# Side-chain replacements in a nanobody against 4a-hydroxytetrahydrobiopterin dehydratase

The target is 4a-hydroxytetrahydrobiopterin dehydratase from a seed plant: MADLTSKKCVPCDSKDIRPMSEQSANELLAQVQGWNLLSEGGVMKLHRSCKVKSFTKGLEFFQLVADVAEAEGHHPDLHLVGWNNVKIDIWTHSVGGLTENDFILAAKINSLHVEHLLRRKAVA

The starting nanobody, numbered sequentially rather than by an antibody scheme, is: EVQLVESGGGLVQPGRSLTLSCAASGFTSNLNNAGWYRQAPGKQRELVASIYIFTTSYADSVKGRFTISRDNAKNSIYLQMNSLRPEDTALYYCAATELTQGFRYYWGQGTQVTVSS

A model of the two together, with the target as the first chain:
């Protein structure tokens, strides 16, 4: 599979488009570090959680994510809960599951320079 | 070959200003996703400022004093550093992602900024 950050999201509003198989999703998952597959009510989603340094830094992070989403025309669910816990879910509503667009968005979110907004992850 | 080359560092007195430049070559697209990082001796590298398209973001330690900007015509990214303090002393790096060639982070060699009386 080619590098996801070099791709552009395409409209997914056709009723003929079908959700990605779990096998295909797992193959793409290797390209989006820090994201996990999540199934809710039969809908497979990409999920990522992290902590930000403060509530306002969470809003700054979301503004950068919003810029990616607007540029791609594909939008995530953004949650800021308990003042510093960020949860991002990506899925394609028109197909009720995952498409390549979801992975393209996740990869582009991963490419953002945001370490100053996030709490440091555990030392590996 | 993709290259980032920083310039504009030097020795300056506290309270003065410097402008750092990061010239990119070999990129096939605009520099839409970039940042300035710094590393002082014995410390972890930290992000100072970032830019994605039009949205900028800054570390708390430099907010209000530093400004990141981009000039696509010159394939360059800048860091305007005002009201410099001794704690800003570090090796400053630019980093950028090439959007059209996949998920590749590119780093310059760095330019030294020293703020001392």
């Amino acid at each position: 599979m080619a590098d996801l950050t070099s791709k552009k999201c395409v409209p997914c509003d056709s009723k003929d488009i079908r959700p990605m198989s779990e096998q295909s999703a797992n193959e793409l998952l290797a390209q989006v570090q820090g994201w996990n597959l999540l199934s809710e009510g039969g809908v497979m989603k990409l999920h990522r959680s992290c902590k930000v340094k403060s509530f306002t830094k969470g809003l700054e992070f979301f503004q950068l994510v919003a810029d990616v989403a607007e540029a791609e025309g594909h939008h995530p669910d953004l949650h800021l809960v308990g003042w510093n816990n960020v949860k991002i879910d990506i899925w394609t509503h028109s197909v009720g599951g995952l498409t390549e667009n979801d992975f393209i968005l996740a990869a582009k979110i991963n490419s953002l320079h945001v370490e100053h907004l996030l709490r440091r992850k555990a030392v590996a | 070959e993709v290259q980032l080359v920083e310039s504009g560092g030097g020795l300056v007195q506290p309270g003065r200003s410097l402008t750092l430049s990061c010239a990119a070559s070999g990129f096939t697209s605009n520099l839409n996703n970039a940042g300035w990082y710094r590393q002082a001796p014995g410390k972890q590298r930290e992000l100072v400022a970032s830019i994605y398209i039009f949205t900028t973001s800054y570390a708390d330690s430099v907010k209000g004093r530093f400004t990141i900007s981009r000039d696509n015509a010159k394939n360059s990214i800048y860091l305007q550093m005002n009201s410099l303090r001794p704690e800003d002393t570090a090796l400053y790096y630019c980093a950028a992602t090439e959007l059209t060639q996949g998920f590749r982070y590119y780093w310059g060699q760095g330019t030294q900024v020293t703020v001392s009386s």

Every structure and effect described here comes from computational prediction, not from measurement.

Mutant 1. After F103V/Y105I in CDR3, the binder is predicted to hold the target more loosely than the starting design does. Binder F103 rests against target T5, N110 and S111, while binder Y105 touches target S111 and H113 and hydrogen-bonds to the backbone of N110 and S111. Valine and isoleucine are shorter and have no polar side-chain groups, but the mutant has no reliable pose to show which change matters. The starting design remains the running best.

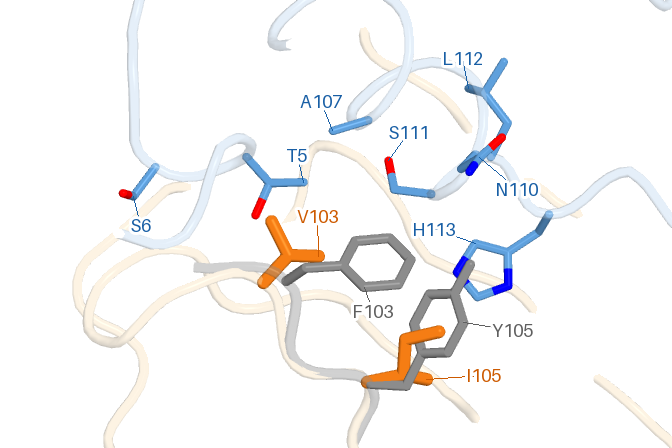
F103V/Y105I is laid onto the earlier pose near target T5, N110, S111 and H113, with old side chains gray, new ones orange and target residues blue. Here and below, any dashes link polar atoms that lie close in one sampled model; some don't hold up in repeat predictions, and the text doesn't count them.

Mutant 2. With N33D/Y58T, predicted affinity for the target decreases. Binder N33, in CDR1, hydrogen-bonds to both the backbone and the side chain of target S111, whereas Y58 in CDR2 only grazes target H116. Aspartate keeps asparagine's shape but exchanges its hydrogen-bond donor for a negative charge, which may suit S111 poorly. The mutant cannot be placed with confidence, and neither replacement is kept.

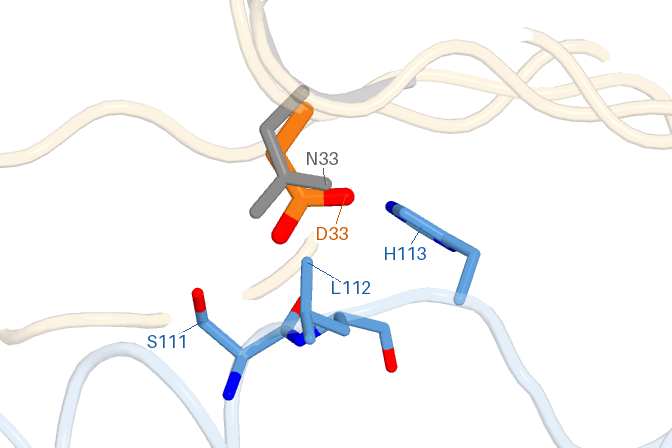
N33D is laid onto the earlier pose beside target S111, L112 and H113.

Mutant 3. Under N33D/L99R, the interface is expected to become weaker. The amide facing target S111 is again removed. Binder L99, in CDR3, makes a backbone-to-backbone hydrogen bond with target S6, which arginine could in principle preserve, though no dependable pose emerges. Two setbacks sharing N33D cast suspicion on it without isolating it, and the running best is unchanged.

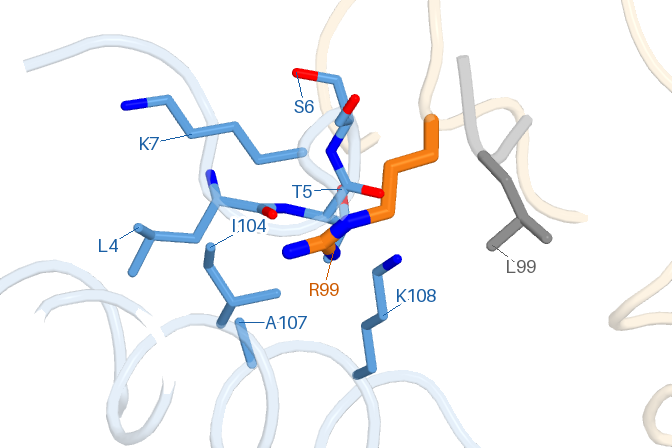
L99R is laid onto the earlier pose near target T5, S6, K7 and K108.

Mutant 4. After N33A/S57N, the modelled binder grips the target more loosely than the running best does. Alanine cannot supply the side-chain hydrogen bonds that binder N33 makes to target S111. Binder S57, in CDR2, hydrogen-bonds to the target's helical residues E60 and H116, and the longer asparagine may not fit the same geometry. Without a trustworthy pose either explanation is possible, and both replacements are dropped.

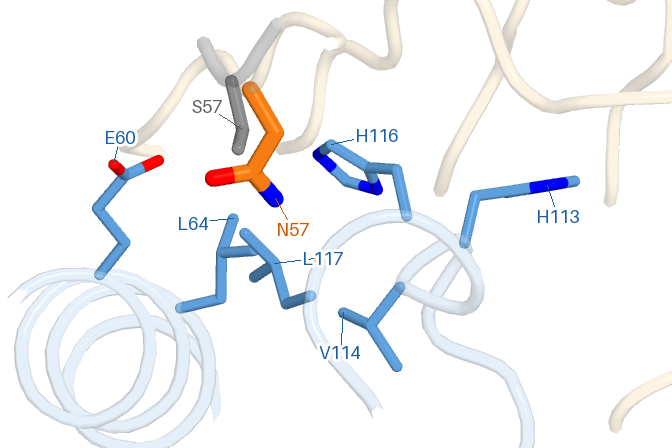
S57N is laid onto the earlier pose among target E60, L64 and H116.

Mutant 5. With T97N/Y105R, affinity for the target is predicted to increase. Binder T97, in CDR3, only brushes target S111 and H113, but N97 reaches far enough to hydrogen-bond to H113. Binder R105 lies against H113 as the tyrosine does, and its hydrogen bonds go to the target backbone at S111 and L112 instead of N110 and S111. Better polar contacts around this histidine plausibly explain the gain, though the two contributions cannot be separated. This mutant becomes the running best.

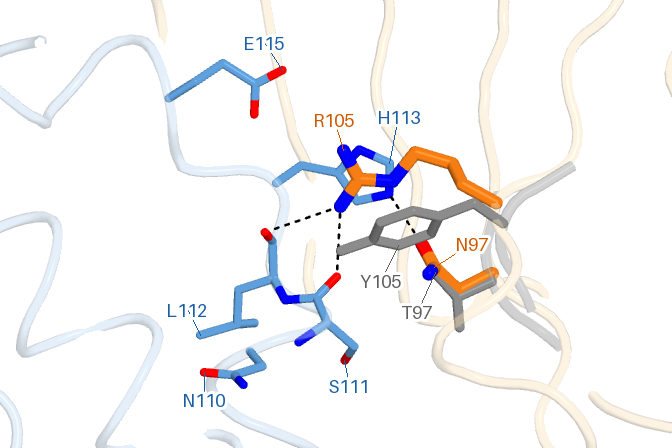
T97N/Y105R is shown with target N110, S111, L112, H113 and E115.

Mutant 6. Under G35I/T55S, the computed interface becomes much weaker. Binder G35, in CDR1, sits just within reach of target H113, where a bulky isoleucine may crowd its neighbours. Binder T55, in CDR2, touches target Q63 and L64 and hydrogen-bonds to D67. Serine retains the hydroxyl but lacks the methyl group that probably helps threonine sit against this helix. No convincing pose is found, and the pair is discarded.

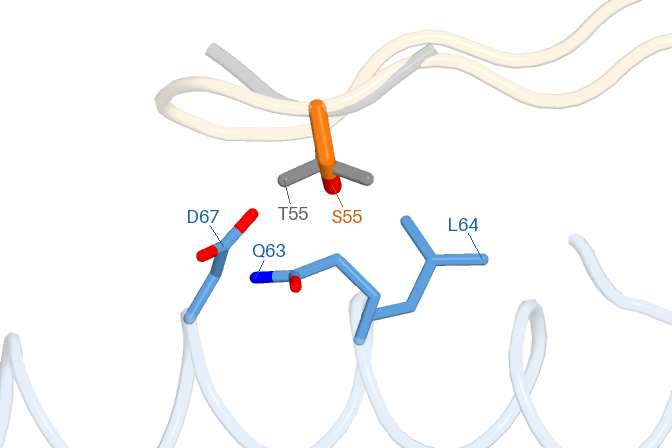
T55S is laid onto the earlier pose beside target Q63, L64 and D67.

Mutant 7. After L99Y/F103L, the binder is expected to hold on far more loosely than the running best does. Beforehand, binder L99 bonds to target S6 through its backbone, and binder F103 leans on target T5 and Q31. Those contacts do not readily explain so large a loss, and the mutant's placement is too uncertain to help. Neither replacement is carried forward.

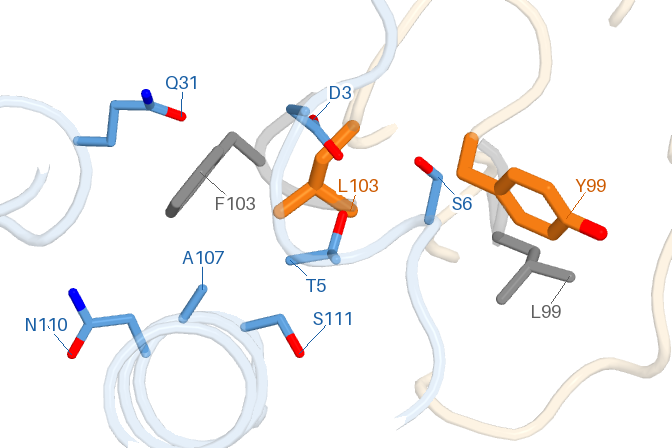
L99Y/F103L is laid onto the earlier pose near target T5, S6 and Q31.

Mutant 8. With Y52V/T55L in CDR2, predicted affinity falls sharply. The ring of binder Y52 spans target D67, V68 and L112, a reach that valine is unlikely to match. Leucine at binder position 55 also removes the hydroxyl that bonds to target D67. The mutant lacks a credible pose, so a poorer fit to this helix is an inference. The running best stands.

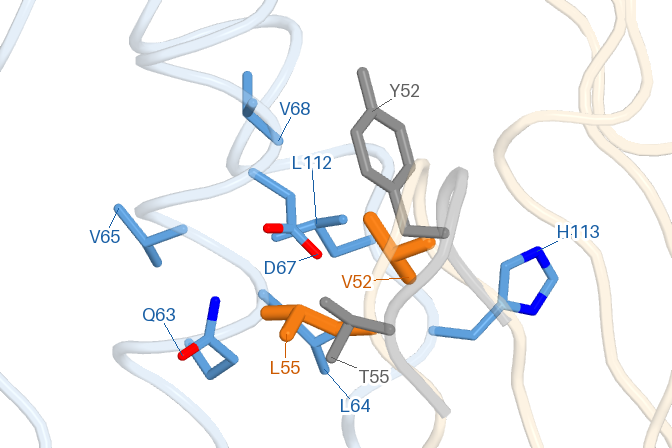
Y52V/T55L is laid onto the earlier pose against target L64, D67, V68 and L112.

Mutant 9. Under G35S/Y52W, the interface is predicted to become far weaker. Tryptophan keeps binder position 52 aromatic, but its larger ring system may not fit where tyrosine meets target D67, V68 and L112. Serine at binder position 35 meanwhile adds a side chain next to target H113. There is no reliable pose from which to apportion the loss, and both replacements are left behind.

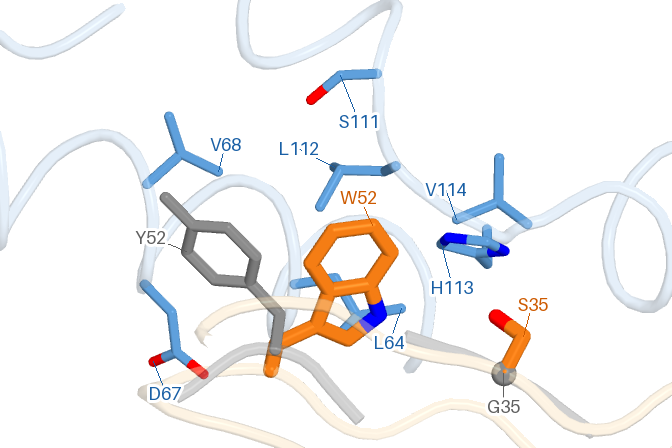
G35S/Y52W is laid onto the earlier pose near target D67, V68, L112 and H113.

Mutant 10. After I53L/F103G, the binder is predicted to hold the target more tightly than the running best does. In CDR2, I53 only skims target D67 and A71, whereas L53 settles against D67. Binder G103 gives up the phenylalanine's packing with target T5 and Q31 and takes over from binder G102 a backbone hydrogen bond to T5. The backbone of binder Q101 also gains a bond to target D3. Glycine may let CDR3 lie more comfortably along the target's N-terminal segment, although L53 could contribute too. Both replacements enter the running best.

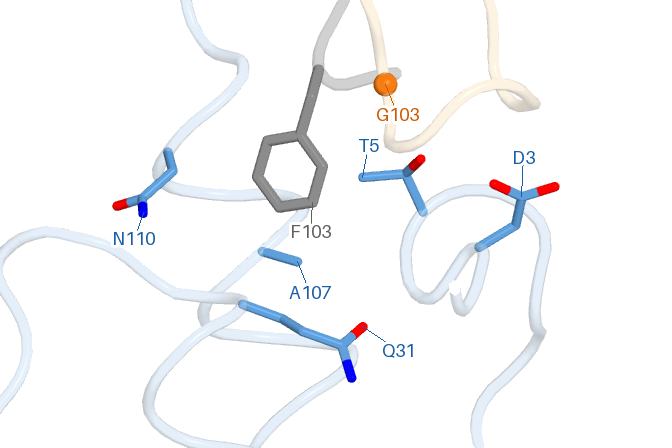
F103G is shown with target D3, T5, Q31, A107 and N110.

Mutant 11. With G35I/E98S, computed affinity drops steeply. Binder G35 has only marginal contact with target H113, as does E98 in CDR3 with target T5, so lost contacts explain little, and the new pose is unreliable. G35I again accompanies a large loss, which suggests that there is little room at that position. The pair is not kept.

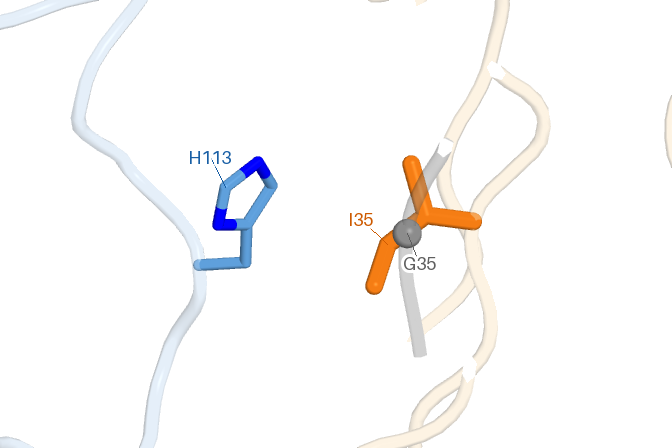
G35I is shown beside target H113.

Mutant 12. Under T55M/N97L, the modelled interface becomes much weaker. Both replacements exchange a polar side chain for a hydrophobic one, removing the groups that link binder T55 to target D67 and binder N97 to target H113. Leaving those target residues without their partners could be costly, though no pose is firm enough to confirm it. The running best stays as it is.

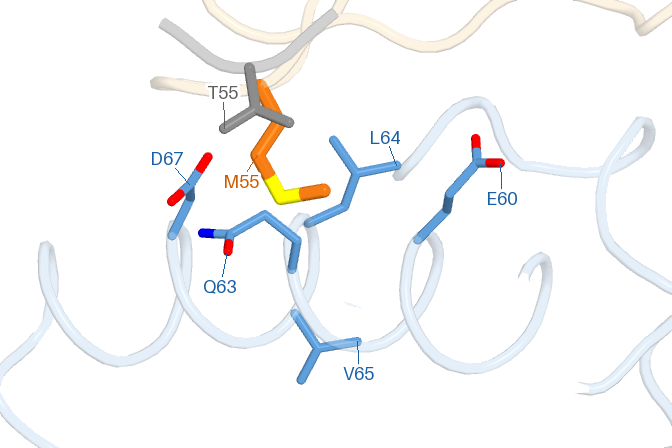
T55M is laid onto the earlier pose near target Q63, L64 and D67.

Mutant 13. After Y52L/Y58L, the binder's predicted hold is far looser than that of the running best. The nanobody adopts a different pose, with its L52 against target E60, Q63 and L64 instead of the D67, V68 and L112 patch covered by tyrosine. Binder position 58 loses its faint contact with target H116. The shift suggests that Y52 helps set the binder's position on the helix, though Y58L may share the blame. Both tyrosines are retained.

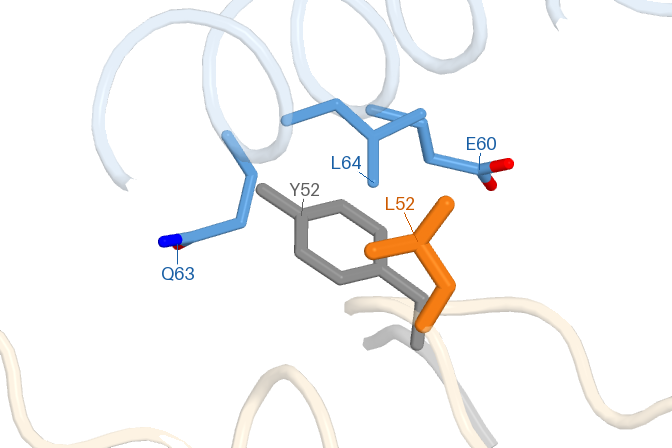
Y52L is shown with target E60, Q63 and L64, with the old binder laid onto the new pose.

Mutant 14. With F54R/R105P, affinity is expected to increase. Binder position 54, in CDR2, makes no consistent target contact as either residue. Binder P105 still rests on target H113 but loses arginine's hydrogen bonds to the backbone of S111 and L112, and binder L53 no longer presses against target D67. The contacts do not explain the gain, although proline might usefully stiffen CDR3. This mutant becomes the running best.

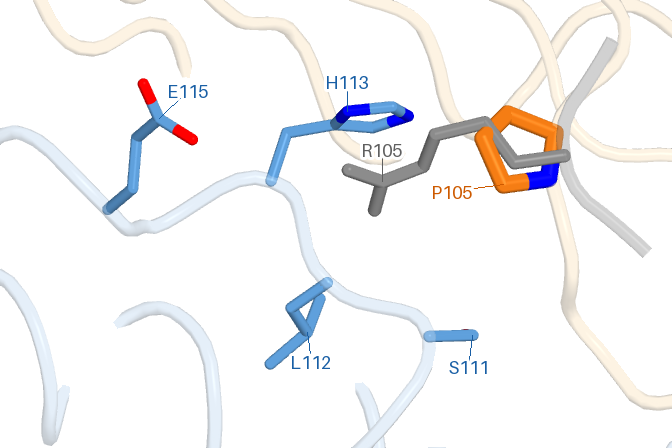
R105P is shown with target S111, L112, H113 and E115.

Mutant 15. Under T55D/N97P, the predicted interface becomes far weaker. Aspartate at binder position 55 would put a negative charge beside target D67, where threonine offers a hydrogen bond. Proline at binder position 97 removes the amide that bonds to target H113 and may distort the base of CDR3. Either could explain why no dependable pose is found, and neither is kept.

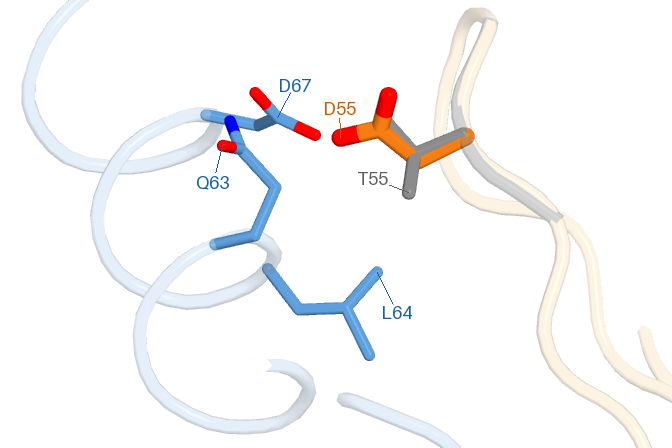
T55D is laid onto the earlier pose beside target Q63, L64 and D67.

Mutant 16. After G35S/L99S, the binder is computed to hold on more loosely than the running best does. Binder S99 preserves the backbone hydrogen bonds to target T5 and S6 but loses leucine's packing against S6. Binder S35 now touches and hydrogen-bonds to target H113, and binder L53 regains contact with target D67. In the binder's framework, however, Y37 loses its hydrogen bond and packing with H113, and L47 loses its backbone bond to target E115. Serine may be competing with Y37 for the histidine, so that a new bond displaces more useful ones. The pair is dropped.

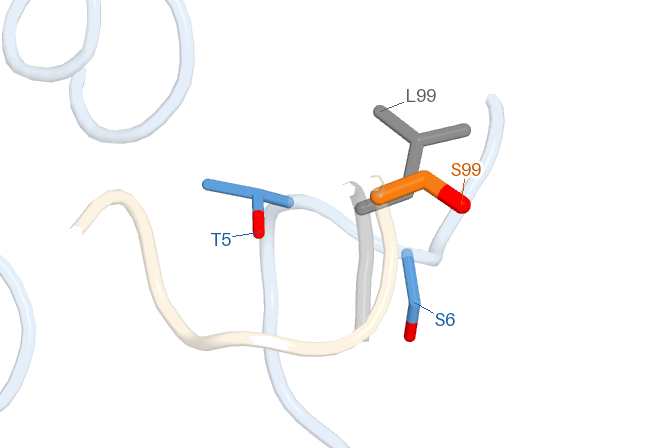
L99S is shown with target T5 and S6.

Mutant 17. With S50A/T100N, predicted affinity stays about the same. Binder A50, in CDR2, still touches target H113 but lacks serine's hydrogen bond to its backbone. Binder position 100 remains peripheral, grazing target D3 and S6 as threonine and only S6 as asparagine. Binder L99 also loses its backbone bonds to target T5 and S6, and the contacts do not reveal why these losses cost so little. The running best is unchanged.

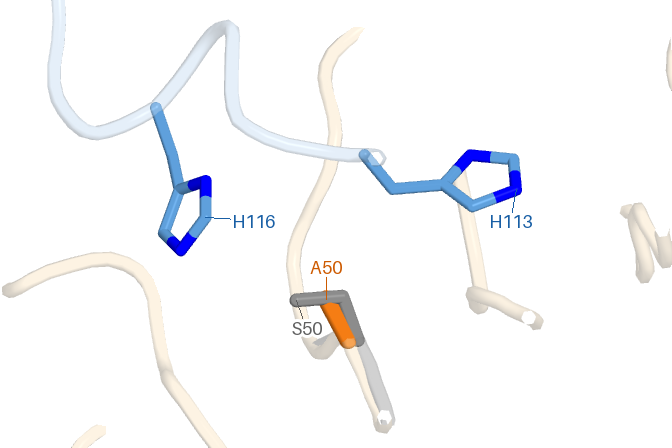
S50A is shown with target H113 and H116.

The best design overall is mutant 14, which carries I53L/F54R/T97N/F103G/Y105P relative to the start. It is predicted to bind far better than the starting nanobody, with moderate confidence in the modelled interface.

Its sequence is: EVQLVESGGGLVQPGRSLTLSCAASGFTSNLNNAGWYRQAPGKQRELVASIYLRTTSYADSVKGRFTISRDNAKNSIYLQMNSLRPEDTALYYCAANELTQGGRPYWGQGTQVTVSS

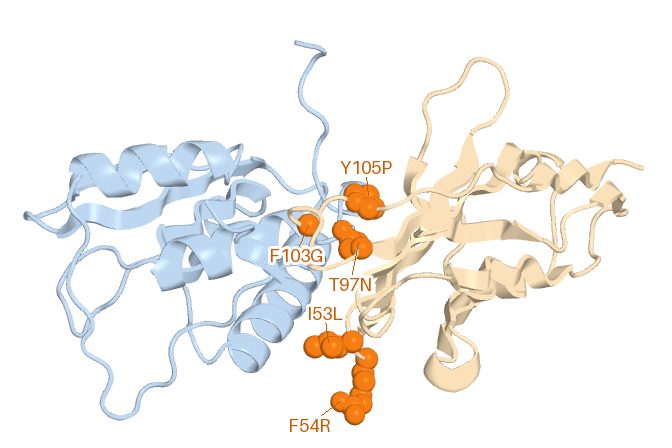
The whole final complex is shown with the target pale blue, the binder pale orange and the side chains that differ from the start as orange spheres.

The predictions favor a binder that surrounds target H113 without crowding it. Binder Y37 and N97 supply hydrogen bonds, L47, S50 and P105 supply packing, and G35 leaves room, while alanine appears tolerable at position 50. Nearby, the amide of binder N33 suits target S111. Along the target helix from K57 to V68, the favored binder residues are tyrosine at 52 and small hydroxyl-bearing side chains, threonine at 55 and serine at 57, with framework D60 and K63 forming salt bridges to target K57 and E60. Target D3, T5 and S6 are met mainly by the CDR3 backbone, with leucine at 99 and glycine at 103.

Because every replacement comes with a partner, what to avoid is inferred from pairs. The predictions disfavor adding a side chain at binder position 35, removing the amide at 33, putting leucine or proline at 97, exchanging Y52 for a smaller aliphatic residue or tryptophan, and replacing T55 with a hydrophobic residue, aspartate or even serine.